The target was a response regulator CheY-like domain-containing protein from Rhizobium, possibly just one domain of it. The site lay across strand residues and the helices and loops beside them, and the binder was a nanobody (VHH) of 122 residues. All structures and binding outcomes here were computed predictions, and none was measured in an experiment.

Target sequence: MKSLNPVAGKTILIIGESGFLSNEAKRALIRRQASIAGPVVVSSAMERLSEGLEFEAVIIDIRISDQAMLWLNDWLETRRIPFVFAHHQQSQAPPGGFVLSGRSSDIDAVAAALFGPDASYYH

Starting nanobody: EVQLVESGGGVVQPGGSLRLSCAASGFTFSDYEMYWYRQAAGIERELIASIEPSGSTEYVDSVKGRFTISRDNSENTMYLQMNSLRAEDTGLYYCASNVEDPRLGGGLRLYWGQGTLVTVSS

Predicted structure:
């Protein structure tokens, strides 16, 4: 049976600049029984990832530089770690975009992308 | 290391009251937000109340006005005062906290107690 709460018991790493993980978003993840690794800023992400942080998935601030985005994408894809790029707090992400906010619809969309049936379907 | 131990569960009639306690050890209790969750049979655990280090509280609608979360930082203990209990309040009640863990890069690992059973029956 599919889990109604796919992030329960999972550790999710947050990579982003100051303010990306709002208190409301943090509480929304905690309500869903997730652990939170980081948050870490992009400039330290390479070092922190090589230190062996425990996590099963990553939420990445979409505001990062193109170079950082390419590096993180490659590093995570090579290791088959689920991840999404997300907008912070703002409700007006483009259609189909992810938002890291305290709203249930936003967090449920992120959770499904990271751990839902479709997250692992293509491979 | 981190330990959370619930107590105070029992059998009570509808309309009755119970007070749950959660004794915490292995971390600096006063620095961390604390939570009560409950789990009825066949249902996933749900967060019902939270209390910040500052004393600020939140509740789900189903318990507002009936339940009061509180903390005593000098005793490393969190409480849940449950009044006007209903049959649907029956379940296992867990305390929880997200506590800093170096393996998460200074992030927060979720820890649970073993649960204490509350039965509301006429």
């Amino acid at each position: 049976m599919k889990s109604l709460n796919p992030v329960a018991g999972k550790t999710i790493l947050i990579i982003g600049e100051s303010g990306f993980l709002s208190n409301e978003a943090k509480r929304a993840l905690i309500r869903r029984q997730a652990s939170i690794a980081g948050p870490v800023v992009v400039s330290s992400a390479m070092e922190r990832l090589s230190e062996g942080l425990e996590f099963e998935a990553v939420i990445i601030d979409i505001r990062i530089s193109d170079q950082a985005m390419l590096w993180l994408n490659d590093w995570l894809e090579t290791r088959r770690i689920p991840f999404v790029f997300a907008h912070h707090q703002q409700s007006q992400a483009p259609p189909g975009g992810f938002v890291l906010s305290g709203r249930s619809s936003d967090i449920d969309a992120v959770a499904a992308a990271l751990f839902g049936p479709d997250a692992s379907y293509y491979h | 290391e981190v330990q959370l131990v619930e107590s105070g569960g029992g059998v009570v009639q509808p309309g009755g009251s119970l007070r749950l306690s959660c004794a915490a050890s292995g971390f600096t209790f006063s620095d961390y937000e604390m939570y009560w969750y409950r789990q009825a049979a066949g249902i996933e655990r749900e967060l019902i109340a939270s209390i910040e280090p500052s004393g600020s509280t939140e509740y789900v609608d189903s318990v507002k006005g009936r339940f009061t979360i509180s903390r005593d930082n000098s005793e490393n203990t969190m409480y849940l005062q449950m009044n006007s209990l209903r049959a649907e309040d029956t379940g296992l009640y867990y305390c929880a906290s997200n506590v800093e863990d170096p393996r998460l890069g200074g992030g927060l690992r979720l820890y649970w107690g073993q649960g204490t059973l509350v039965t509301v029956s006429s």

Residues are numbered sequentially along each chain, not by an antibody scheme. In the starting model, the binder's CDR3 made backbone-to-backbone hydrogen bonds from R103, L104 and L108 to target E54, G38 and I36, respectively. Binder E33 in CDR1 and E52 in CDR2 formed salt bridges with target R27, while framework residues met target I30, R31 and Q33. Each variant was made from, and compared with, the best design so far, called the working design.

The first variant carried R109S, at a CDR3 arginine that formed a salt bridge with target E54. Once this mutation was made, the predicted interaction with the target was undermined. The variant could not be placed reliably, so its contacts were unknown, but a short, neutral serine could not have supplied that charge pairing. R109 stayed.

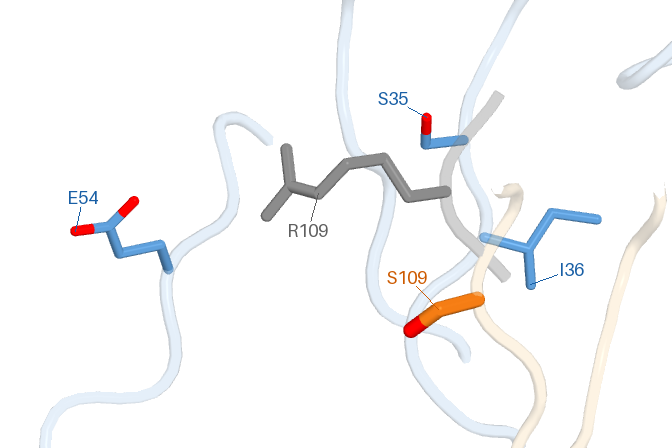
R109S near target S35, I36 and E54, with the old side chain in gray, the new one in orange and target residues in blue. Only one of the repeated predictions is pictured each time, with dashes for its possible hydrogen bonds; some don't hold up in repeat predictions, and the text doesn't count them.

In CDR1, Y35L replaced a tyrosine that rested against I30 on a target helix. The mutation made predicted binding stronger and entered the working design. L35 had no consistent target contact, but framework R45 now packed against target Q33. Removing the aromatic ring may have let the neighboring surfaces settle together differently.

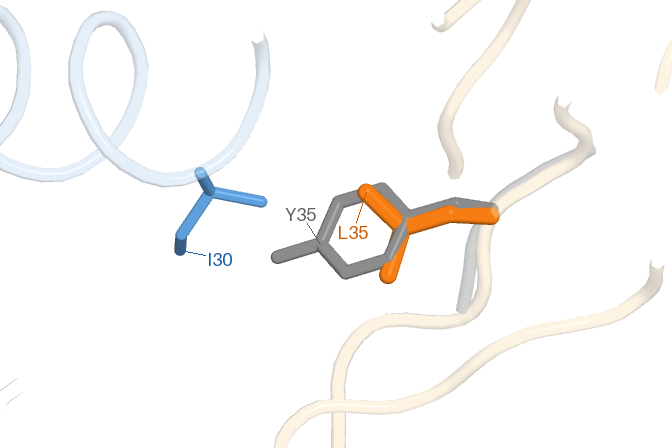
Y35L beside target I30.

G106Y put a large aromatic side chain on a CDR3 glycine that only grazed target G38. This variant was predicted to be about as good a binder as the working design and was not kept. The tyrosine found no lasting partner, which suggested that there was room for it but little to gain.

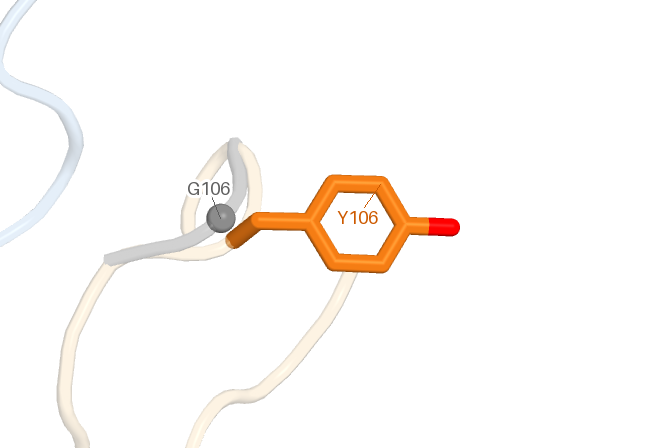
G106Y, with no target residue near enough to be drawn.

E33D/N98H shortened the CDR1 glutamate that paired with target R27 and replaced a CDR3 asparagine lying against target I30. With both in place, the modelled interaction was strengthened, and the pair was carried forward. H98 still touched I30 and added a hydrogen bond to the backbone of target A34. D33 made no stable contact, binder Y37 lost its hydrogen bond to the I30 backbone, and binder R45 lost its packing against target Q33. The histidine's new bond may have outweighed these losses, though neither mutation was tested alone.

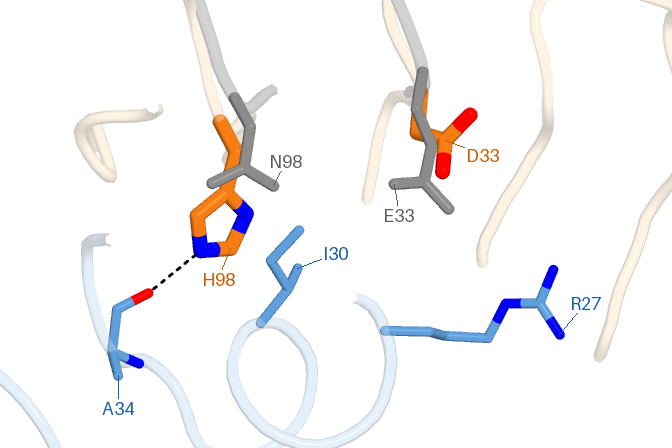
E33D/N98H with target R27, I30 and A34.

G105S added a small polar side chain to a CDR3 glycine whose backbone hydrogen-bonded to target R48. It made computed binding weaker, so the glycine stayed. The serine hydrogen-bonded to R48 and touched target L53, but binder R103 lost both its backbone bond and its packing with target E54. The local gain seemed to come at the expense of the nearby loop.

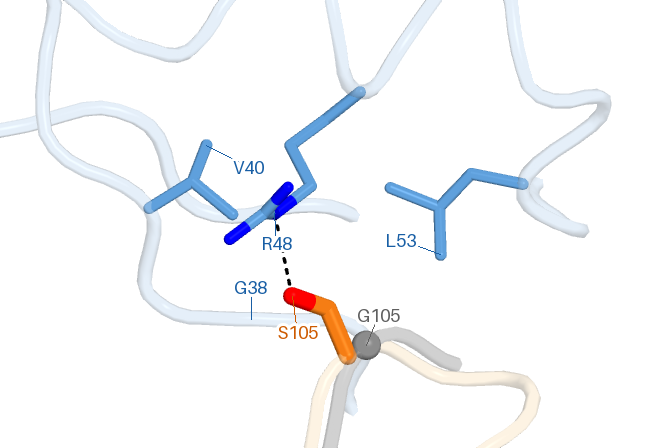
G105S among target G38, V40, R48 and L53.

E52S/L108P changed a CDR2 glutamate, by now only brushing target R27, and the CDR3 leucine whose backbone paired with target I36. The variant was predicted to be a far worse binder than the working design and was dropped. No dependable bound arrangement emerged. Proline lacks a backbone amide hydrogen and generally disrupts strand pairing, making it the likelier cause, although E52S could have contributed.

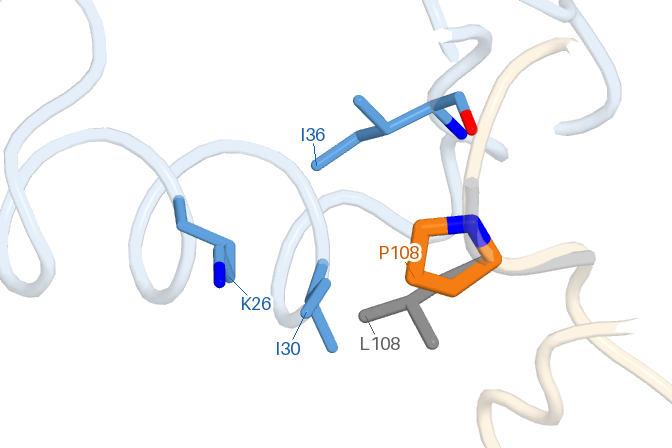
L108P near target K26, I30 and I36, with the variant overlaid on the earlier design's pose.

E58D/L108K shortened a CDR2 glutamate that formed a salt bridge with target R31, and put lysine in place of the leucine paired with target I36. Once these mutations were made, the predicted interaction was severely undermined, and neither was kept. The binder's position was uncertain. Aspartate might have fallen short of R31, or lysine might have been repelled by nearby target K26.

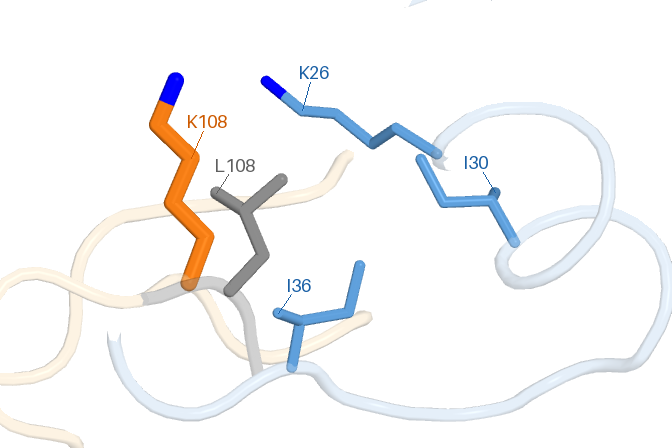
L108K with target K26, I30 and I36.

L108F, made alone, kept the residue opposite target I36 hydrophobic but enlarged it. It made predicted binding much weaker, and the leucine was retained. The contacts did not explain this, since the backbone bond to I36 survived and binder Y37 even regained its bond to target I30. A rigid ring may have fitted this space less well than a branched aliphatic side chain.

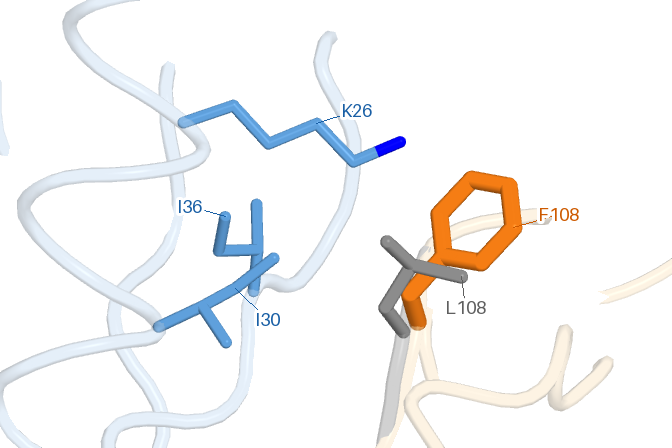
L108F beside target K26, I30 and I36.

L104F/L108P altered two CDR3 leucines. L104 nestled against target T11, A37 and E54 and shared a backbone bond with G38, while L108 paired with target I36. The variant was modelled as a far poorer binder than the working design and was set aside. It had no well-defined placement, plausibly because two anchors of the loop were disturbed at once.

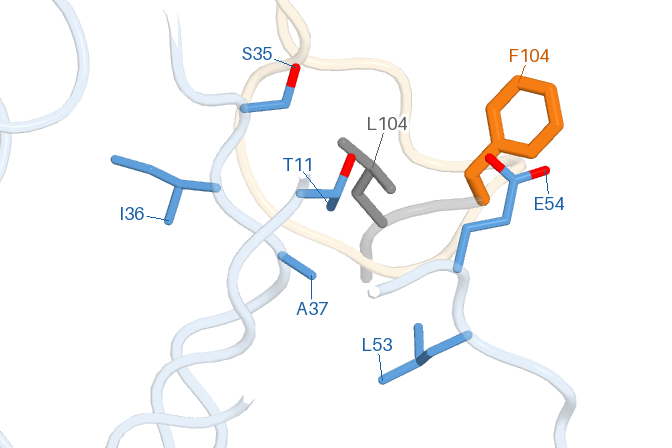
L104F near target T11, A37 and E54, with the variant superimposed on the earlier design's pose.

L35R/G105A changed the CDR1 leucine, which had no regular target partner, and the glycine whose backbone bonded to target R48. With this pair, the predicted interaction was strengthened, and the variant became the working design. A105 packed against target L53 in place of the R48 bond, R35 lightly touched target I30, and framework L47 lost its contact with target R31. A methyl group meeting a hydrophobic leucine was a plausible benefit, but its effect could not be separated from that of R35.

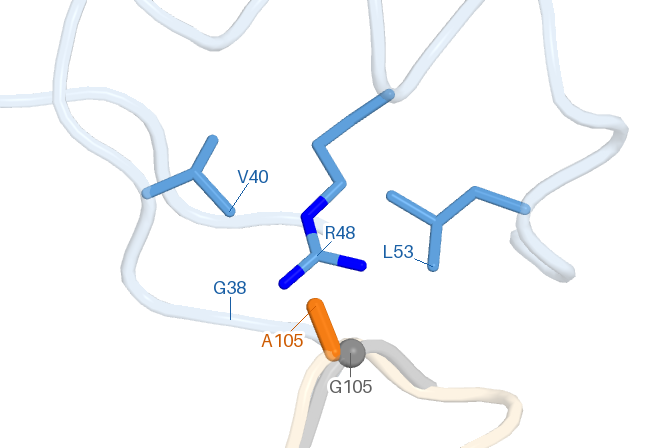
G105A among target G38, V40, R48 and L53.

A105H then replaced the alanine resting on target L53 with a polar ring. It made modelled binding weaker, so A105 remained. Histidine lay against target V40 and R48 and hydrogen-bonded to R48, but the L53 contact disappeared, as did the backbone hydrogen bond between binder R45 and target Q33. As with serine, accommodating new contacts here may have strained the fit elsewhere.

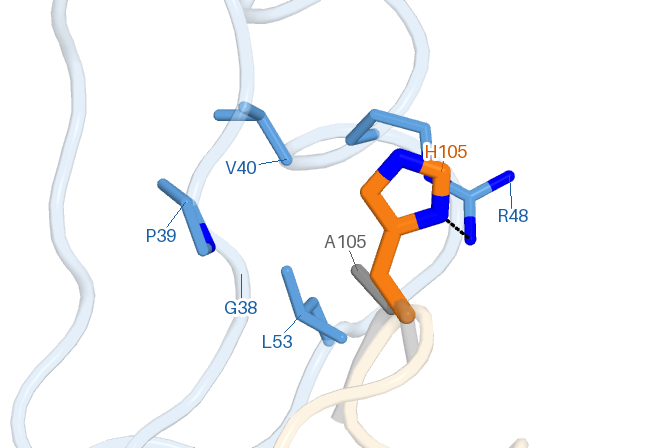
A105H with target V40, R48 and L53.

R103Y/G107Y introduced two tyrosines into CDR3. By this stage R103 only skimmed target L53 and E54, and G107 sat at the edge of contact with target I36 and G38. The variant was predicted to bind far worse than the working design and was discarded. It could not be positioned with confidence. A ring at 107 might have crowded the target strand, though the pair left the cause open.

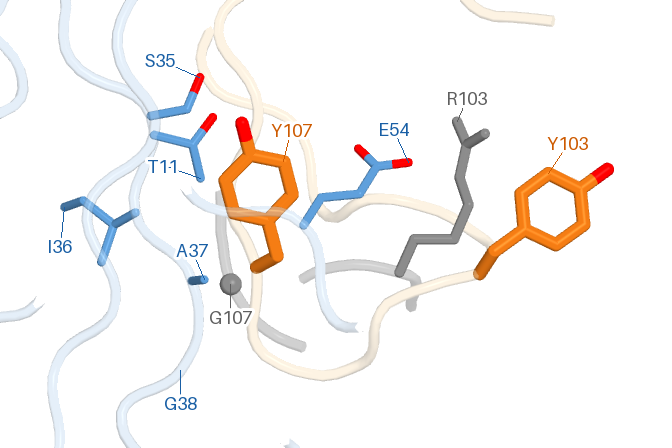
R103Y/G107Y near target I36, G38 and E54, with the variant laid over the earlier design's pose.

G107I/L108F enlarged both the glycine grazing target I36 and G38 and the adjacent leucine bonded to the I36 backbone. Once both were changed, the computed interaction was greatly undermined, and the working design stood. There was no trustworthy pose to inspect. L108F had already been very costly alone, so this variant said little about the isoleucine.

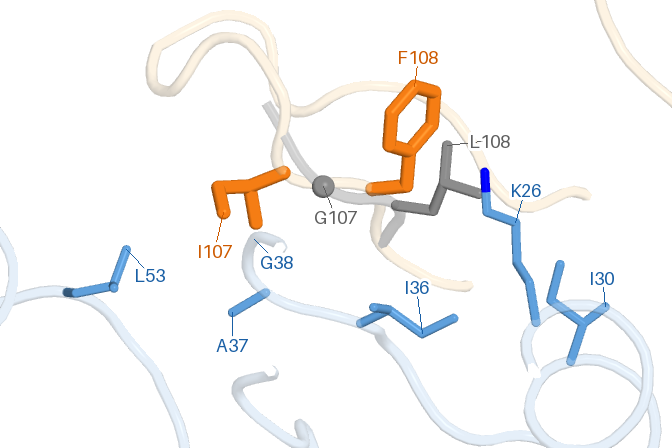
G107I/L108F near target K26, I30, I36 and G38, shown on the earlier design's pose.

G107V changed only that glycine, with its slight contacts to target I36 and G38. It made predicted binding far weaker and was not adopted. No reliable binding geometry was found. Glycine may have been needed because it allowed a close approach to the strand, or a backbone turn that a beta-branched residue such as valine resists.

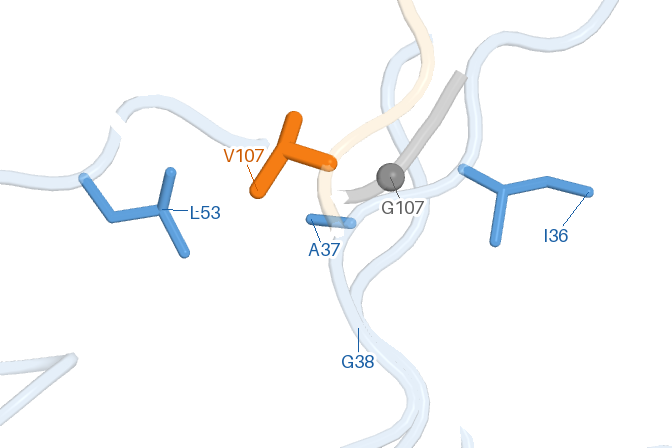
G107V with target I36, A37, G38 and L53.

R103M/A105R removed an arginine that brushed target L53 and E54 and installed one where alanine packed against L53. The variant was a worse predicted binder than the working design and was left behind. M103 scarcely reached L53. R105 formed a salt bridge with target E51 and lay against L53 and R48, bringing two positive charges together. Binder L108 gained contact with target K26, but binder L104 lost its packing against target T11 and E54. Charge repulsion and a loosened L104 probably outweighed the gains.

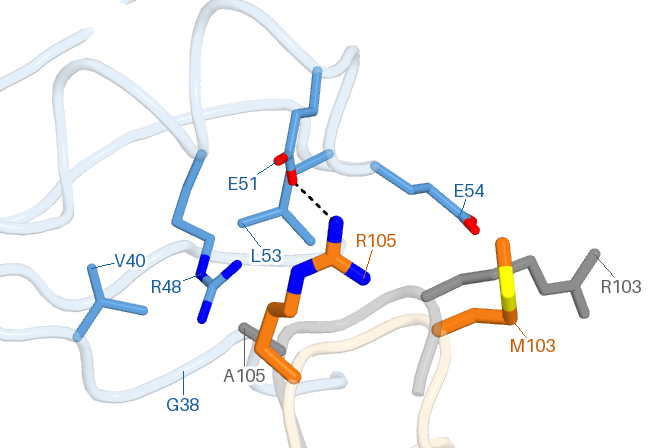
R103M/A105R with target R48, E51, L53 and E54.

G107I, on its own, placed isoleucine at the glycine next to target I36 and G38. Once it was made, the predicted interaction was badly undermined, and G107 was kept. The binder again lacked a clear placement. This matched the valine result and supported the inference that the position could not accommodate branched bulk.

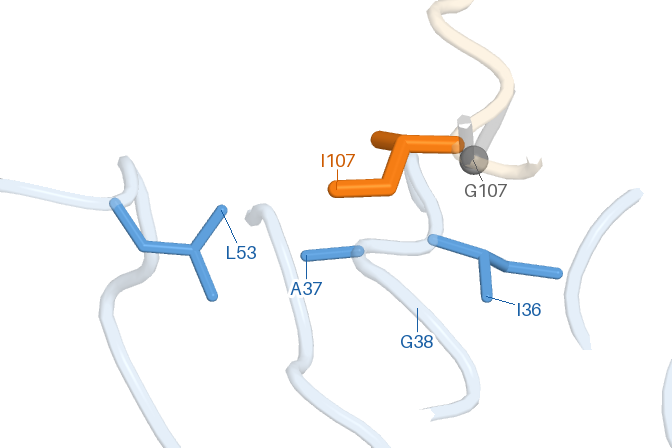
G107I near target I36, A37, G38 and L53, with the variant overlaid on the earlier design's pose.

L104F/A105T enlarged the leucine seated against target T11, A37 and E54, along with the alanine touching target L53. Together they made computed binding much weaker, and neither was carried forward. The pose was too uncertain for contacts to be read. Either the ring or the branched threonine could have overfilled a closely fitting stretch of the loop.

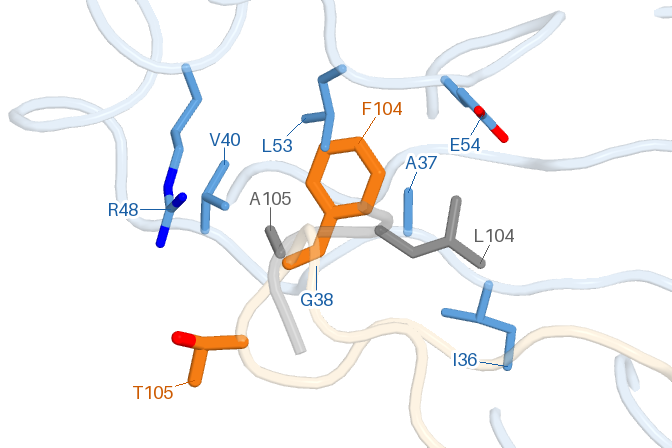
L104F/A105T near target A37, R48, L53 and E54, superimposed on the earlier design's pose.

The best design overall was the one reached with L35R/G105A, which differed from the start by E33D/Y35R/N98H/G105A. It was predicted to bind far better than the starting nanobody, and its interface was modelled with confidence.

Final sequence: EVQLVESGGGVVQPGGSLRLSCAASGFTFSDYDMRWYRQAAGIERELIASIEPSGSTEYVDSVKGRFTISRDNSENTMYLQMNSLRAEDTGLYYCASHVEDPRLAGGLRLYWGQGTLVTVSS

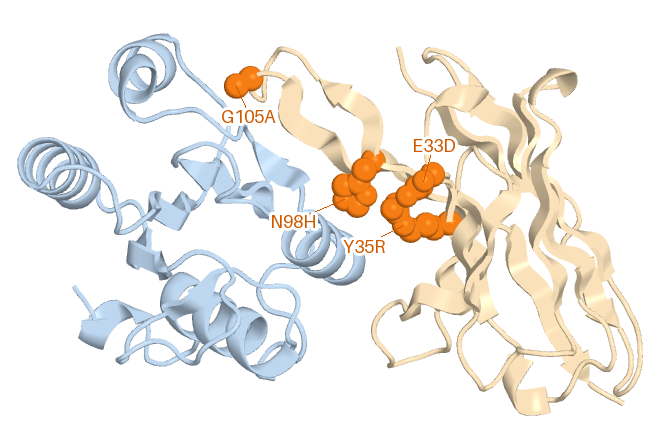
The whole final complex, with the target in pale blue, the binder in pale orange and the side chains that differ from the start as orange spheres.

The predictions favored a binder whose CDR3 ran closely along target S35 to G38, held by backbone hydrogen bonds at L104, L108 and L110. Leucine suited 104, where it packed against target T11, A37 and E54, and 108, where even phenylalanine was very costly. Position 107 called for glycine, and 109 for an arginine able to pair with target E54. Histidine at 98, meeting target I30 and A34, and alanine at 105, meeting target L53, belonged to favored variants, although each arrived with a second mutation. Around this loop, binder Y37, R45, L110 and W112 gathered on target Q33, binder E44 met target L4, and binder E58 supplied a negative charge for target R31.

The predictions argued against branched or bulky residues at 107, replacing the leucine at 108, and polar or large side chains at 105. Phenylalanine at 104 was also suspect, though it was tried only in pairs, while bulk at 106 was tolerated without benefit. Overall, they favored preserving the close fit of CDR3 over adding side-chain contacts that loosened the interface elsewhere.